# Side-Chain Chemistry in a Nanobody Against SecB

The target is the protein-export protein SecB from *Ignatzschineria*.

Target sequence: MSETNQTNEVNQENQASFDILRIYTKNVSLESPSTPEIFKMEVQPEIQIQLSNEEREIEPGIHEVALKVTVTAKSEDKIMFIAEVEQAGLFQLVNFPAEQLQAIRGGYCPNILYPYARQSLDNLISKGGFPPVILSPINFEAVYAERQAQMRADAENMDA

Starting nanobody, numbered sequentially along the chain: QVQLVESGGGVVQPGRSLRLSCAASGSSGFIINMGWYRQAPGKQRELVASIFEAIDLTNYADSVKGRFTISRDNSKNTMYLQMNSLKPEDTAVYYCYAVGATIASYEEEDLYVYWGQGTQVTVSS

This is the structural model for those sequences.
């Protein structure tokens, strides 16, 4: 084997590599169970957001990360709408240590996906005939960091 | 349930400063971030500044960058927005917000957005 081939193999084995291969929507849904009567109500809705993140390695070094965002709007215990988007991406994640890989899939990749999901949610809500809903900024690296900090605090309390 | 109370709004001349305060009370899971939105008459509510303490991240709208500063005190119960070099286009109702989270299951969170009632800022000669 030539030195050039061996050098190329060593360089590839030593380098961490991140790449976005594809971004796509897996699912969208809108339910408006109280229409048309809900349009006559003059109340501000209560907004609840549910987040779910799933990761799977489909081939060595290639991961699907899927972020599901569900927005539920209620008024006086009646559901105005439930809007849900499952936004996914294929990511090439090669030569990362396990702790870094976990943080990339759990925080960094969802951060990349969220703006796409937010735009789709805004579109769905508008198509439902509802006024715009302000979706607060969400940073999934911050969500990941707070979860890790909570887990460390819980472990320390149990040891005491 | 988190309750947010804003204060510090008022009427000021261009070029002057105001400091807004947002006091948080109650508890529900953990707080991911806090910040400020504003809404001028006839316009959509826009993000002004946000703070994510766990990752030492602050963000600002381009229109306020360099003039406004967001901070929290060590107690994490009060957030501030220092607004310097105020301009007429800063006239708006300013709302503080907080994003709280509770863990529902593995990699599943319920998020709750809490809003204050708003405080008026008017910049005019």
């Amino acid at each position: 084997m030539s030195e050039t081939n061996q050098t190329n193999e060593v360089n590839q084995e030593n380098q961490a590599s991140f790449d976005i291969l594809r971004i796509y929507t897996k699912n969208v849904s809108l339910e408006s169970p109280s229409t048309p009567e809900i349009f006559k109500m003059e109340v501000q809705p209560e907004i609840q957001i549910q987040l779910s993140n799933e990761e799977r390695e489909i081939e060595p070094g290639i991961h699907e990360v899927a972020l599901k965002v569900t927005v539920t709007a209620k008024s006086e215990d009646k559901i105005m709408f439930i809007a849900e988007v499952e936004q996914a991406g294929l990511f090439q994640l090669v030569n990362f240590p396990a702790e870094q890989l976990q943080a990339i899939r759990g925080g960094y990749c969802p951060n990349i996906l969220y703006p796409y999901a937010r735009q789709s949610l805004d579109n769905l809500i508008s198509k439902g005939g509802f006024p715009p809903v302000i979706l607060s900024p969400i940073n999934f690296e911050a969500v990941y960091a707070e979860r890790q900090a909570q887990m460390r605090a819980d472990a320390e309390n149990m040891d005491a | 349930q988190v309750q947010l109370v804003e204060s510090g709004g008022g009427v000021v001349q261009p070029g002057r400063s105001l400091r807004l305060s947002c006091a948080a009370s109650g508890s529900s899971g953990f707080i991911i971030n806090m910040g400020w939105y504003r809404q001028a008459p006839g316009k959509q509510r826009e993000l002004v500044a946000s703070i994510f303490e766990a990752i030492d991240l602050t963000n600002y709208a381009d229109s306020v960058k360099g003039r406004f500063t967001i901070s929290r005190d060590n107690s994490k119960n009060t957030m501030y927005l220092q607004m310097n070099s105020l301009k007429p286009e800063d006239t708006a109702v300013y709302y503080c917000y907080a994003v709280g989270a509770t863990i529902a299951s593995y990699e599943e969170e319920d998020l709750y957005v809490y809003w204050g009632q708003g405080t008026q800022v008017t910049v005019s000669s």

Every structure and every effect described here is computed by a structure prediction model, not measured, and real binding may differ.

## CDR3 beside the target's strand

The starting design is the first lead. The first variant carries one substitution, Y to V at position 112, late in the binder's CDR3. In the lead, Y112 only grazes the target's Q48. Assessed with Y112V, the binder is predicted to underperform the current lead, so Y112 stays. The new side chain is not placed reliably, and so slight an original contact does not explain the result.

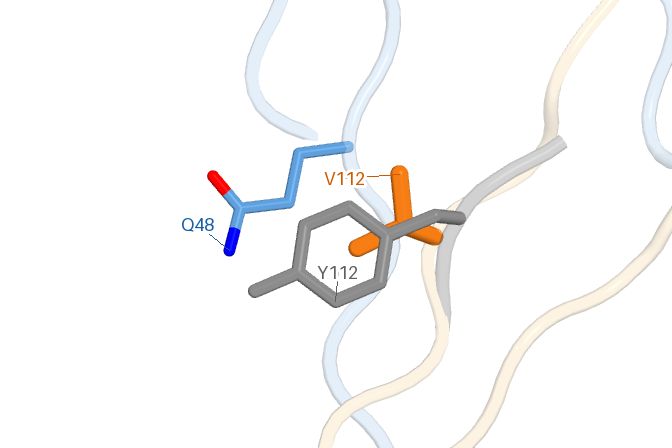
Close-up of Y112V, with the old side chain in gray, the new one in orange and the target's Q48 in blue. The close-ups each come from a single predicted structure, whose polar contacts are dashed; the text counts only contacts that most of the models share.

The next variant combines three substitutions: F to S at position 30 (CDR1), I to L at position 55 (CDR2) and E to T at position 107 (CDR3). In the lead, F30 packs against the target's E146 and I55 against its A142. E107 pairs backbone to backbone with the target's N53, while its negative charge sits near the like charge of E55. The predicted effect of the three together is reduced target engagement relative to the current lead, and none is kept. None of the new side chains has a dependable position, so the loss cannot be assigned to any one of them.

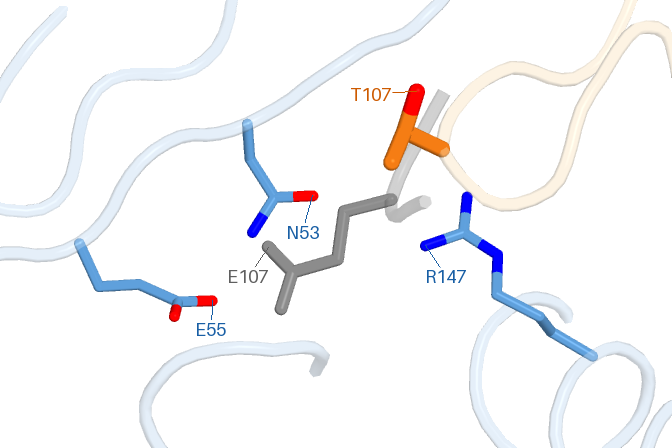
Close-up of E107T, with the target's N53, E55 and R147.

Another triple follows: I to S at position 55, E to V at position 109 and Y to N at position 112. I55 packs on the target's A142, and Y112 lightly touches Q48. E109, in CDR3, pairs with the backbone of L51 and forms a salt bridge with the target's R147. The variant's affinity probably sinks below that of the current lead, which remains unchanged. The new contacts are again too uncertain to read. Losing the negative charge opposite R147 may contribute, but three changes at once cannot show it.

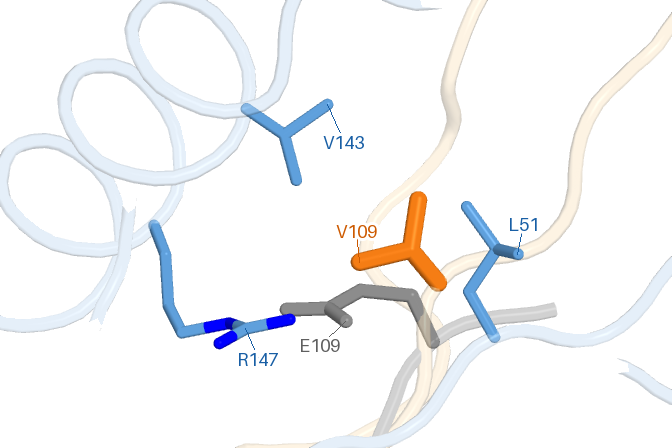
Close-up of E109V, with the target's L51, V143 and R147.

## CDR3 and CDR1 against the target's helix

Now a single substitution, A to M at position 101 in CDR3. A101 has no steady contact with the target. The A101M variant is predicted to bind the target far better, and it becomes the current lead. M101 now packs on V143 and E146 of the target's helix. Elsewhere, F52 gains packing on I138 and E107 on R147, while N33 loses a hydrogen bond to the backbone of P137 and A54 its packing on E146. The likely reason is size: methionine's long, nonpolar side chain reaches a surface that alanine does not.

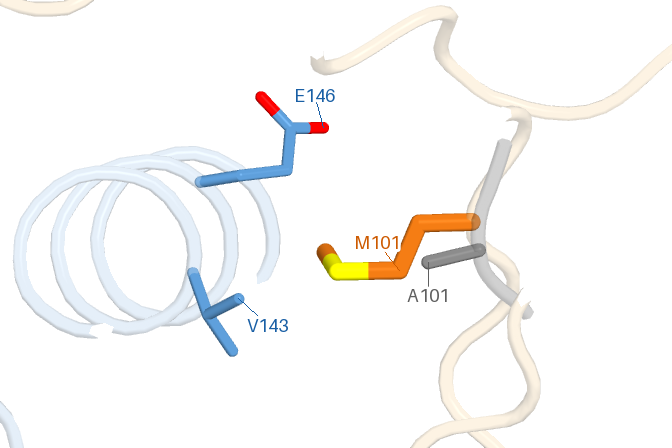
Close-up of A101M, with the target's V143 and E146.

On this lead, E to V at position 109 is tried alone. E109 still pairs with L51 through the backbone and bridges to R147, and it now packs on V143 too. Assessed with E109V, the binder is expected to underperform the current lead, so E109 is retained. V109 keeps the backbone pairing and packs on L51, V143 and R147, but the salt bridge is gone. Nearby, E107 loses its hydrogen bond to N53 and its packing on R147. The simplest inference is that R147 favors a negative partner, which valine cannot be.

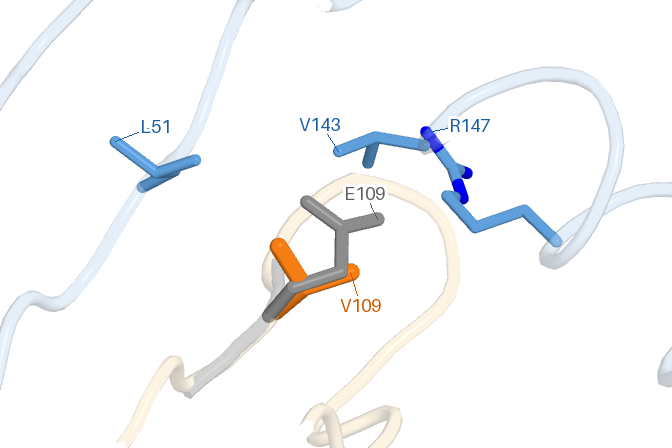
Close-up of E109V in the new lead, with the target's L51, V143 and R147.

The following variant changes I to A at position 32 in CDR1. In the lead, I32 packs on the target's A142 and V143. The predicted effect on target engagement is a large reduction relative to the current lead, and I32 stays. A32 makes no steady contact. F30 gains packing on Q150, N33 a hydrogen bond to the backbone of P137, and D110 one to Q50, yet these gains do not make up the difference. Alanine is probably too small to cover the nonpolar helix surface that isoleucine fills.

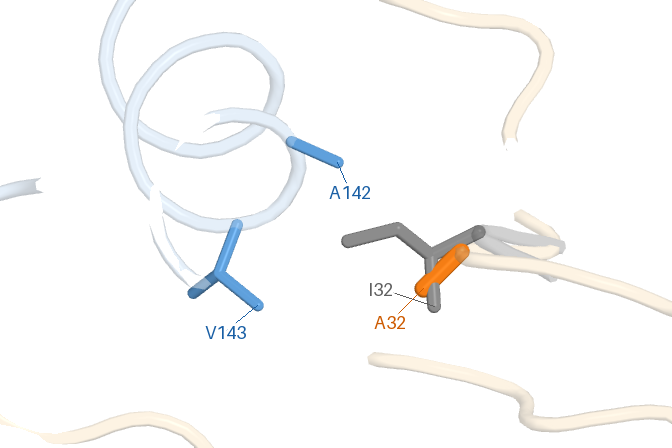
Close-up of I32A, with the target's A142 and V143.

## The two ends of the CDR3 pairing

Position 113, near the end of CDR3, changes from V to Q. V113 packs on the target's S136 and offers nothing polar. The V113Q variant's affinity probably rises above that of the current lead, and Q113 is carried forward. The new side chain packs on I47, L135 and S136 and hydrogen-bonds to the backbone of I134 and S136. Glutamine's polar end is the likely advantage, since valine's side chain cannot form hydrogen bonds.

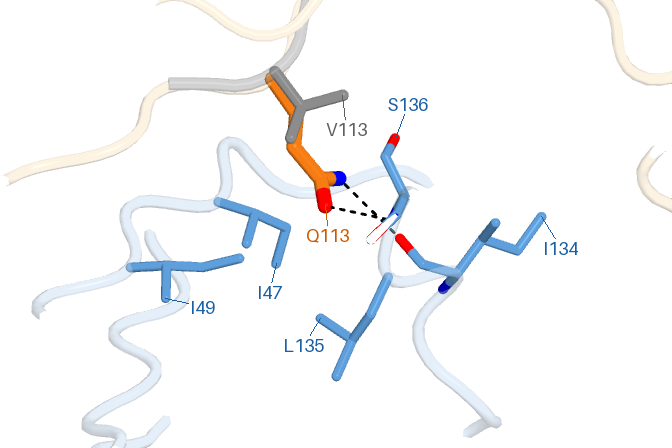
Close-up of V113Q, with the target's I47, I49, I134, L135 and S136.

At the other end of the same stretch, E becomes P at position 107. E107 pairs with N53 through the backbone, hydrogen-bonds to N53 through its side chain and packs on R147, although E55 lies close by with the same charge. The E107P variant is predicted to bind the target far worse, and E107 remains. P107 only skims L51, S52, N53 and R147, and the backbone pairing is gone. A probable cause is that proline, lacking a backbone N–H, is poorly suited to pairing with a strand.

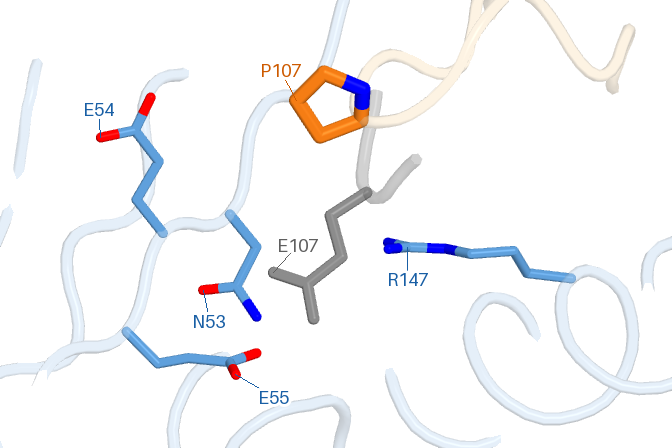
Close-up of E107P, with the target's N53, E54, E55 and R147.

## CDR1 and CDR2 along the helix

Three substitutions come together here: F to S at position 30, A to R at position 54 in CDR2, and Y to N at position 112. In the lead, F30 packs on the target's E146, A54 just brushes A142 and A145, and Y112 packs on Q48. Assessed with all three, the binder is predicted to outperform the current lead, and all three are carried forward. S30 hydrogen-bonds to E146. R54 packs on A145 and E146 and forms a salt bridge with E146. N112 makes only light contact with I47 and Q48, and I32 shifts its packing from A142 to E146. A positive charge beside E146 plausibly helps, but this variant does not separate R54 from its companions.

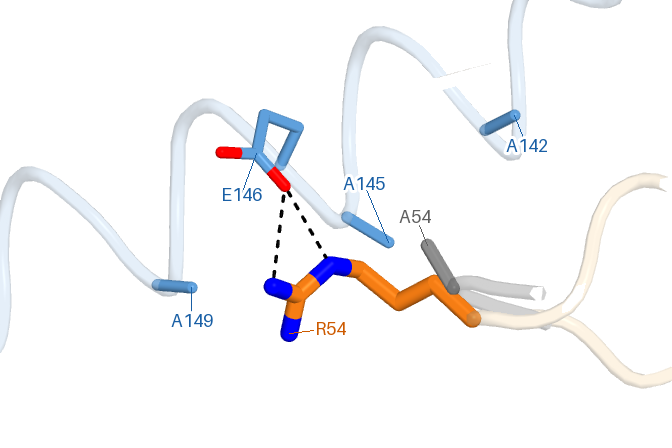
Close-up of A54R, with the target's A142, A145, E146 and A149.

Next, Y becomes F at position 106 in CDR3. Y106 has no steady contact with the target. The predicted effect on target engagement is comparable to the current lead, and Y106 is kept. F106 touches R147 lightly, while F52 loses its packing on I138 and E107 its packing on R147. Removing one hydroxyl from a residue that hardly meets the target would be expected to matter little.

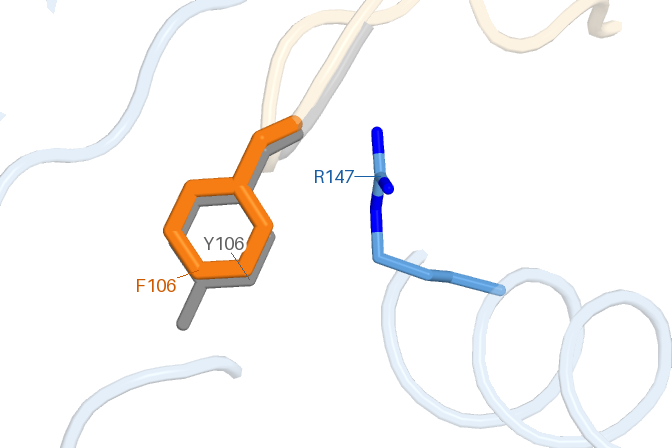
Close-up of Y106F, with the target's R147.

The next variant joins R to S at position 54, E to N at position 107 and E to V at position 109. In the lead, R54 bridges to the target's E146 and E109 to its R147, while E107 pairs with N53 and packs on R147. The variant's affinity probably sinks below that of the current lead, so none of the three is adopted. S54 only grazes A142 and A145. N107 keeps the pairing with N53, adds a side-chain hydrogen bond to that residue's backbone and another to E54, and no longer brings a like charge near E55. V109 packs on L51 and V143. The loss of both salt bridges fits the result, though the individual shares remain unknown.

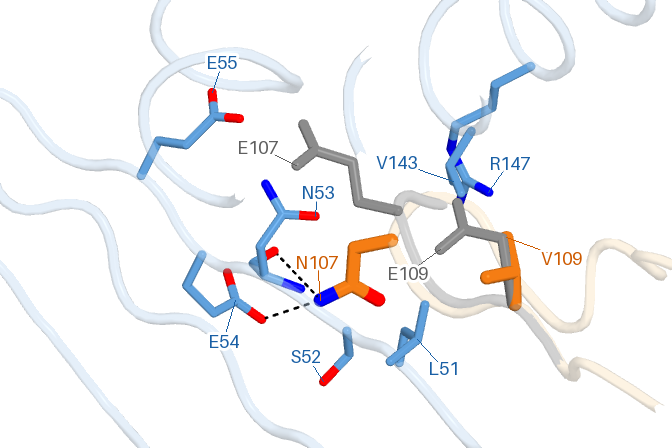
Close-up of E107N and E109V, with the target's L51, S52, N53, E54, E55, V143 and R147.

Position 54 is then changed alone, from R to Y. R54 packs on the target's A145 and E146 and holds the salt bridge with E146. The R54Y variant is predicted to bind the target far worse, and R54 stays. Y54 still packs on both residues and hydrogen-bonds to E146, and Q113 gains a hydrogen bond to S136. What is missing is the positive charge, which probably suits the acidic E146 better than a neutral ring does.

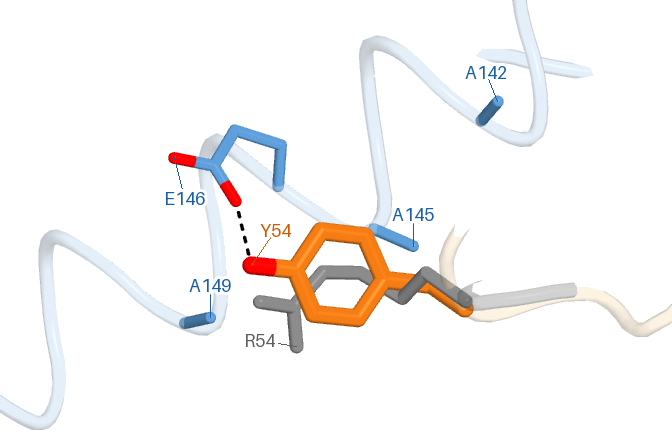
Close-up of R54Y, with the target's A142, A145, E146 and A149.

## CDR2 and the loop after the strand

Here I to S at position 55 joins E to N at position 107 and E to V at position 109. I55 packs on the target's E141 and A142; E107 and E109 hold the contacts described above. Assessed with these substitutions, the binder is expected to underperform the current lead by a wide margin, and it is set aside. S55 merely touches N139, N107 retains only the backbone pairing, and V109 lacks the salt bridge. I32, F52 and Y97 also lose some of their packing. Less nonpolar surface and a lost charge pair both fit, but the variant cannot rank them.

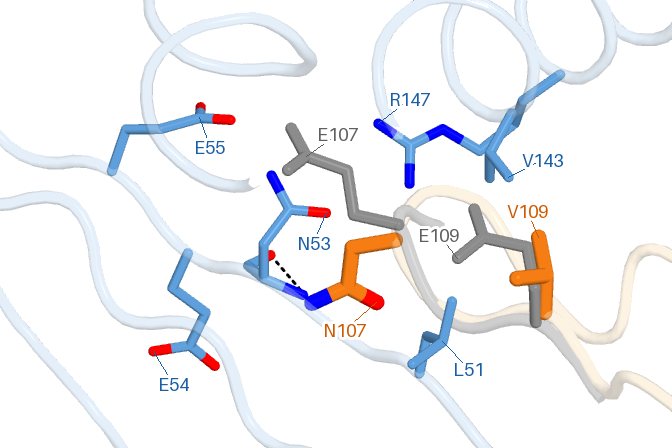
Close-up of E107N and E109V alongside I55S, with the target's L51, N53, E54, E55, V143 and R147.

Another triple changes F to L at position 52 (CDR2), V to D at position 99 and E to A at position 108 (both CDR3). F52 packs on the target's P137, I138, N139 and A142, V99 lightly touches S136 and P137, and E108 packs on S52. The predicted effect is greatly reduced target engagement relative to the current lead, which is left as it was. The new side chains cannot be placed with confidence, so the contacts do not show which change matters most.

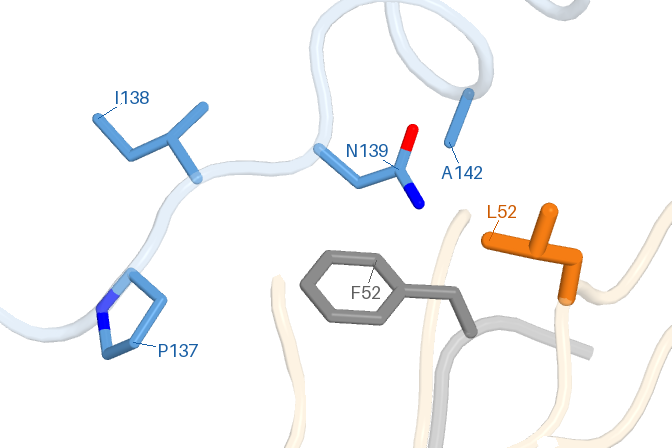
Close-up of F52L, with the target's P137, I138, N139 and A142.

Finally, N becomes V at position 33 in CDR1. N33 makes slight contact with the target's S136 and P137. The N33V variant's affinity probably sinks far below that of the current lead, and N33 stays. V33 only skims P137, Q113 gains a hydrogen bond to S136, and F52 loses its packing on P137 and I138. The direct contacts are too small to explain so large a drop; the weakened F52 packing may be part of it.

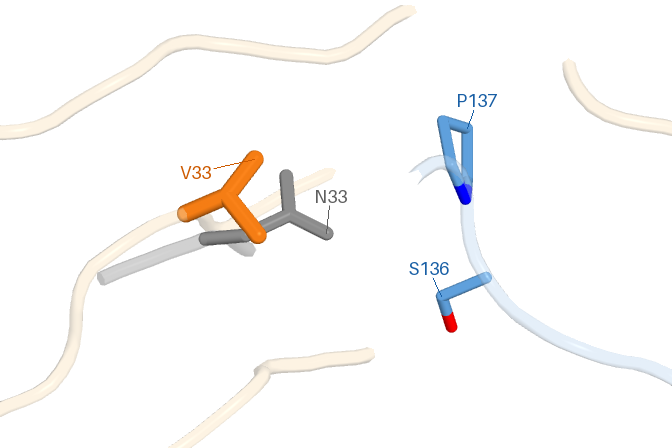
Close-up of N33V, with the target's S136 and P137.

The last lead is therefore the best design overall, predicted to bind far better than the start. It carries F30S, A54R, A101M, V113Q and Y112N.

Final design: QVQLVESGGGVVQPGRSLRLSCAASGSSGSIINMGWYRQAPGKQRELVASIFERIDLTNYADSVKGRFTISRDNSKNTMYLQMNSLKPEDTAVYYCYAVGMTIASYEEEDLNQYWGQGTQVTVSS

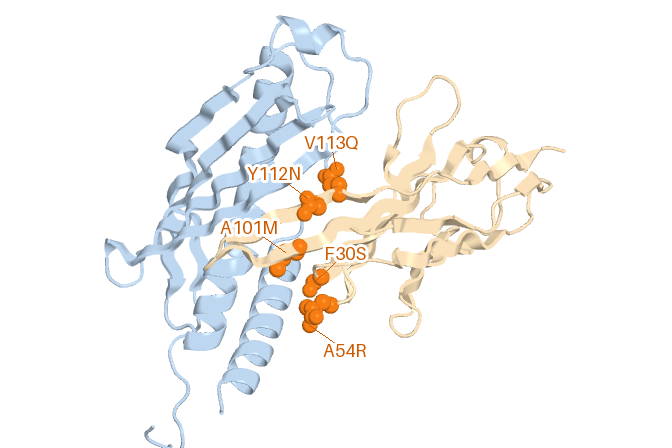
The whole final complex, target in pale blue and binder in pale orange, with the side chains that differ from the start as orange spheres.

## What this target wants from a binder

The predictions favor nonpolar bulk against the target's helix. I32 should stay large, and M101 outdoes alanine by reaching V143 and E146. I55 also packs here, but its replacements were tried only in combinations, so its own weight is unsettled.

Charge should be matched. Position 54 favors arginine opposite E146, and tyrosine is a poor substitute even with a hydrogen bond. Position 109 favors glutamate opposite R147; valine keeps the backbone pairing yet still loses ground.

Along the strand, position 107 needs a residue that can pair through its backbone, so proline is to be avoided. Whether glutamate is ideal there, with E55 so near, remains open, because threonine and asparagine appeared only alongside other changes. At position 113, glutamine suits the exposed backbone of I134 and S136 better than valine does.

Near the 134–139 loop, N33 is best left alone, although the reason is unclear. F52 packs broadly there, but its replacement was never isolated. Position 106 tolerates phenylalanine. Serine at 30 and asparagine at 112 belong to the best design, yet each also appeared in a losing combination, so neither is a rule. L111 and the framework contacts Y37, R45, L47 and W115 were never varied; keeping them is prudent, not proven.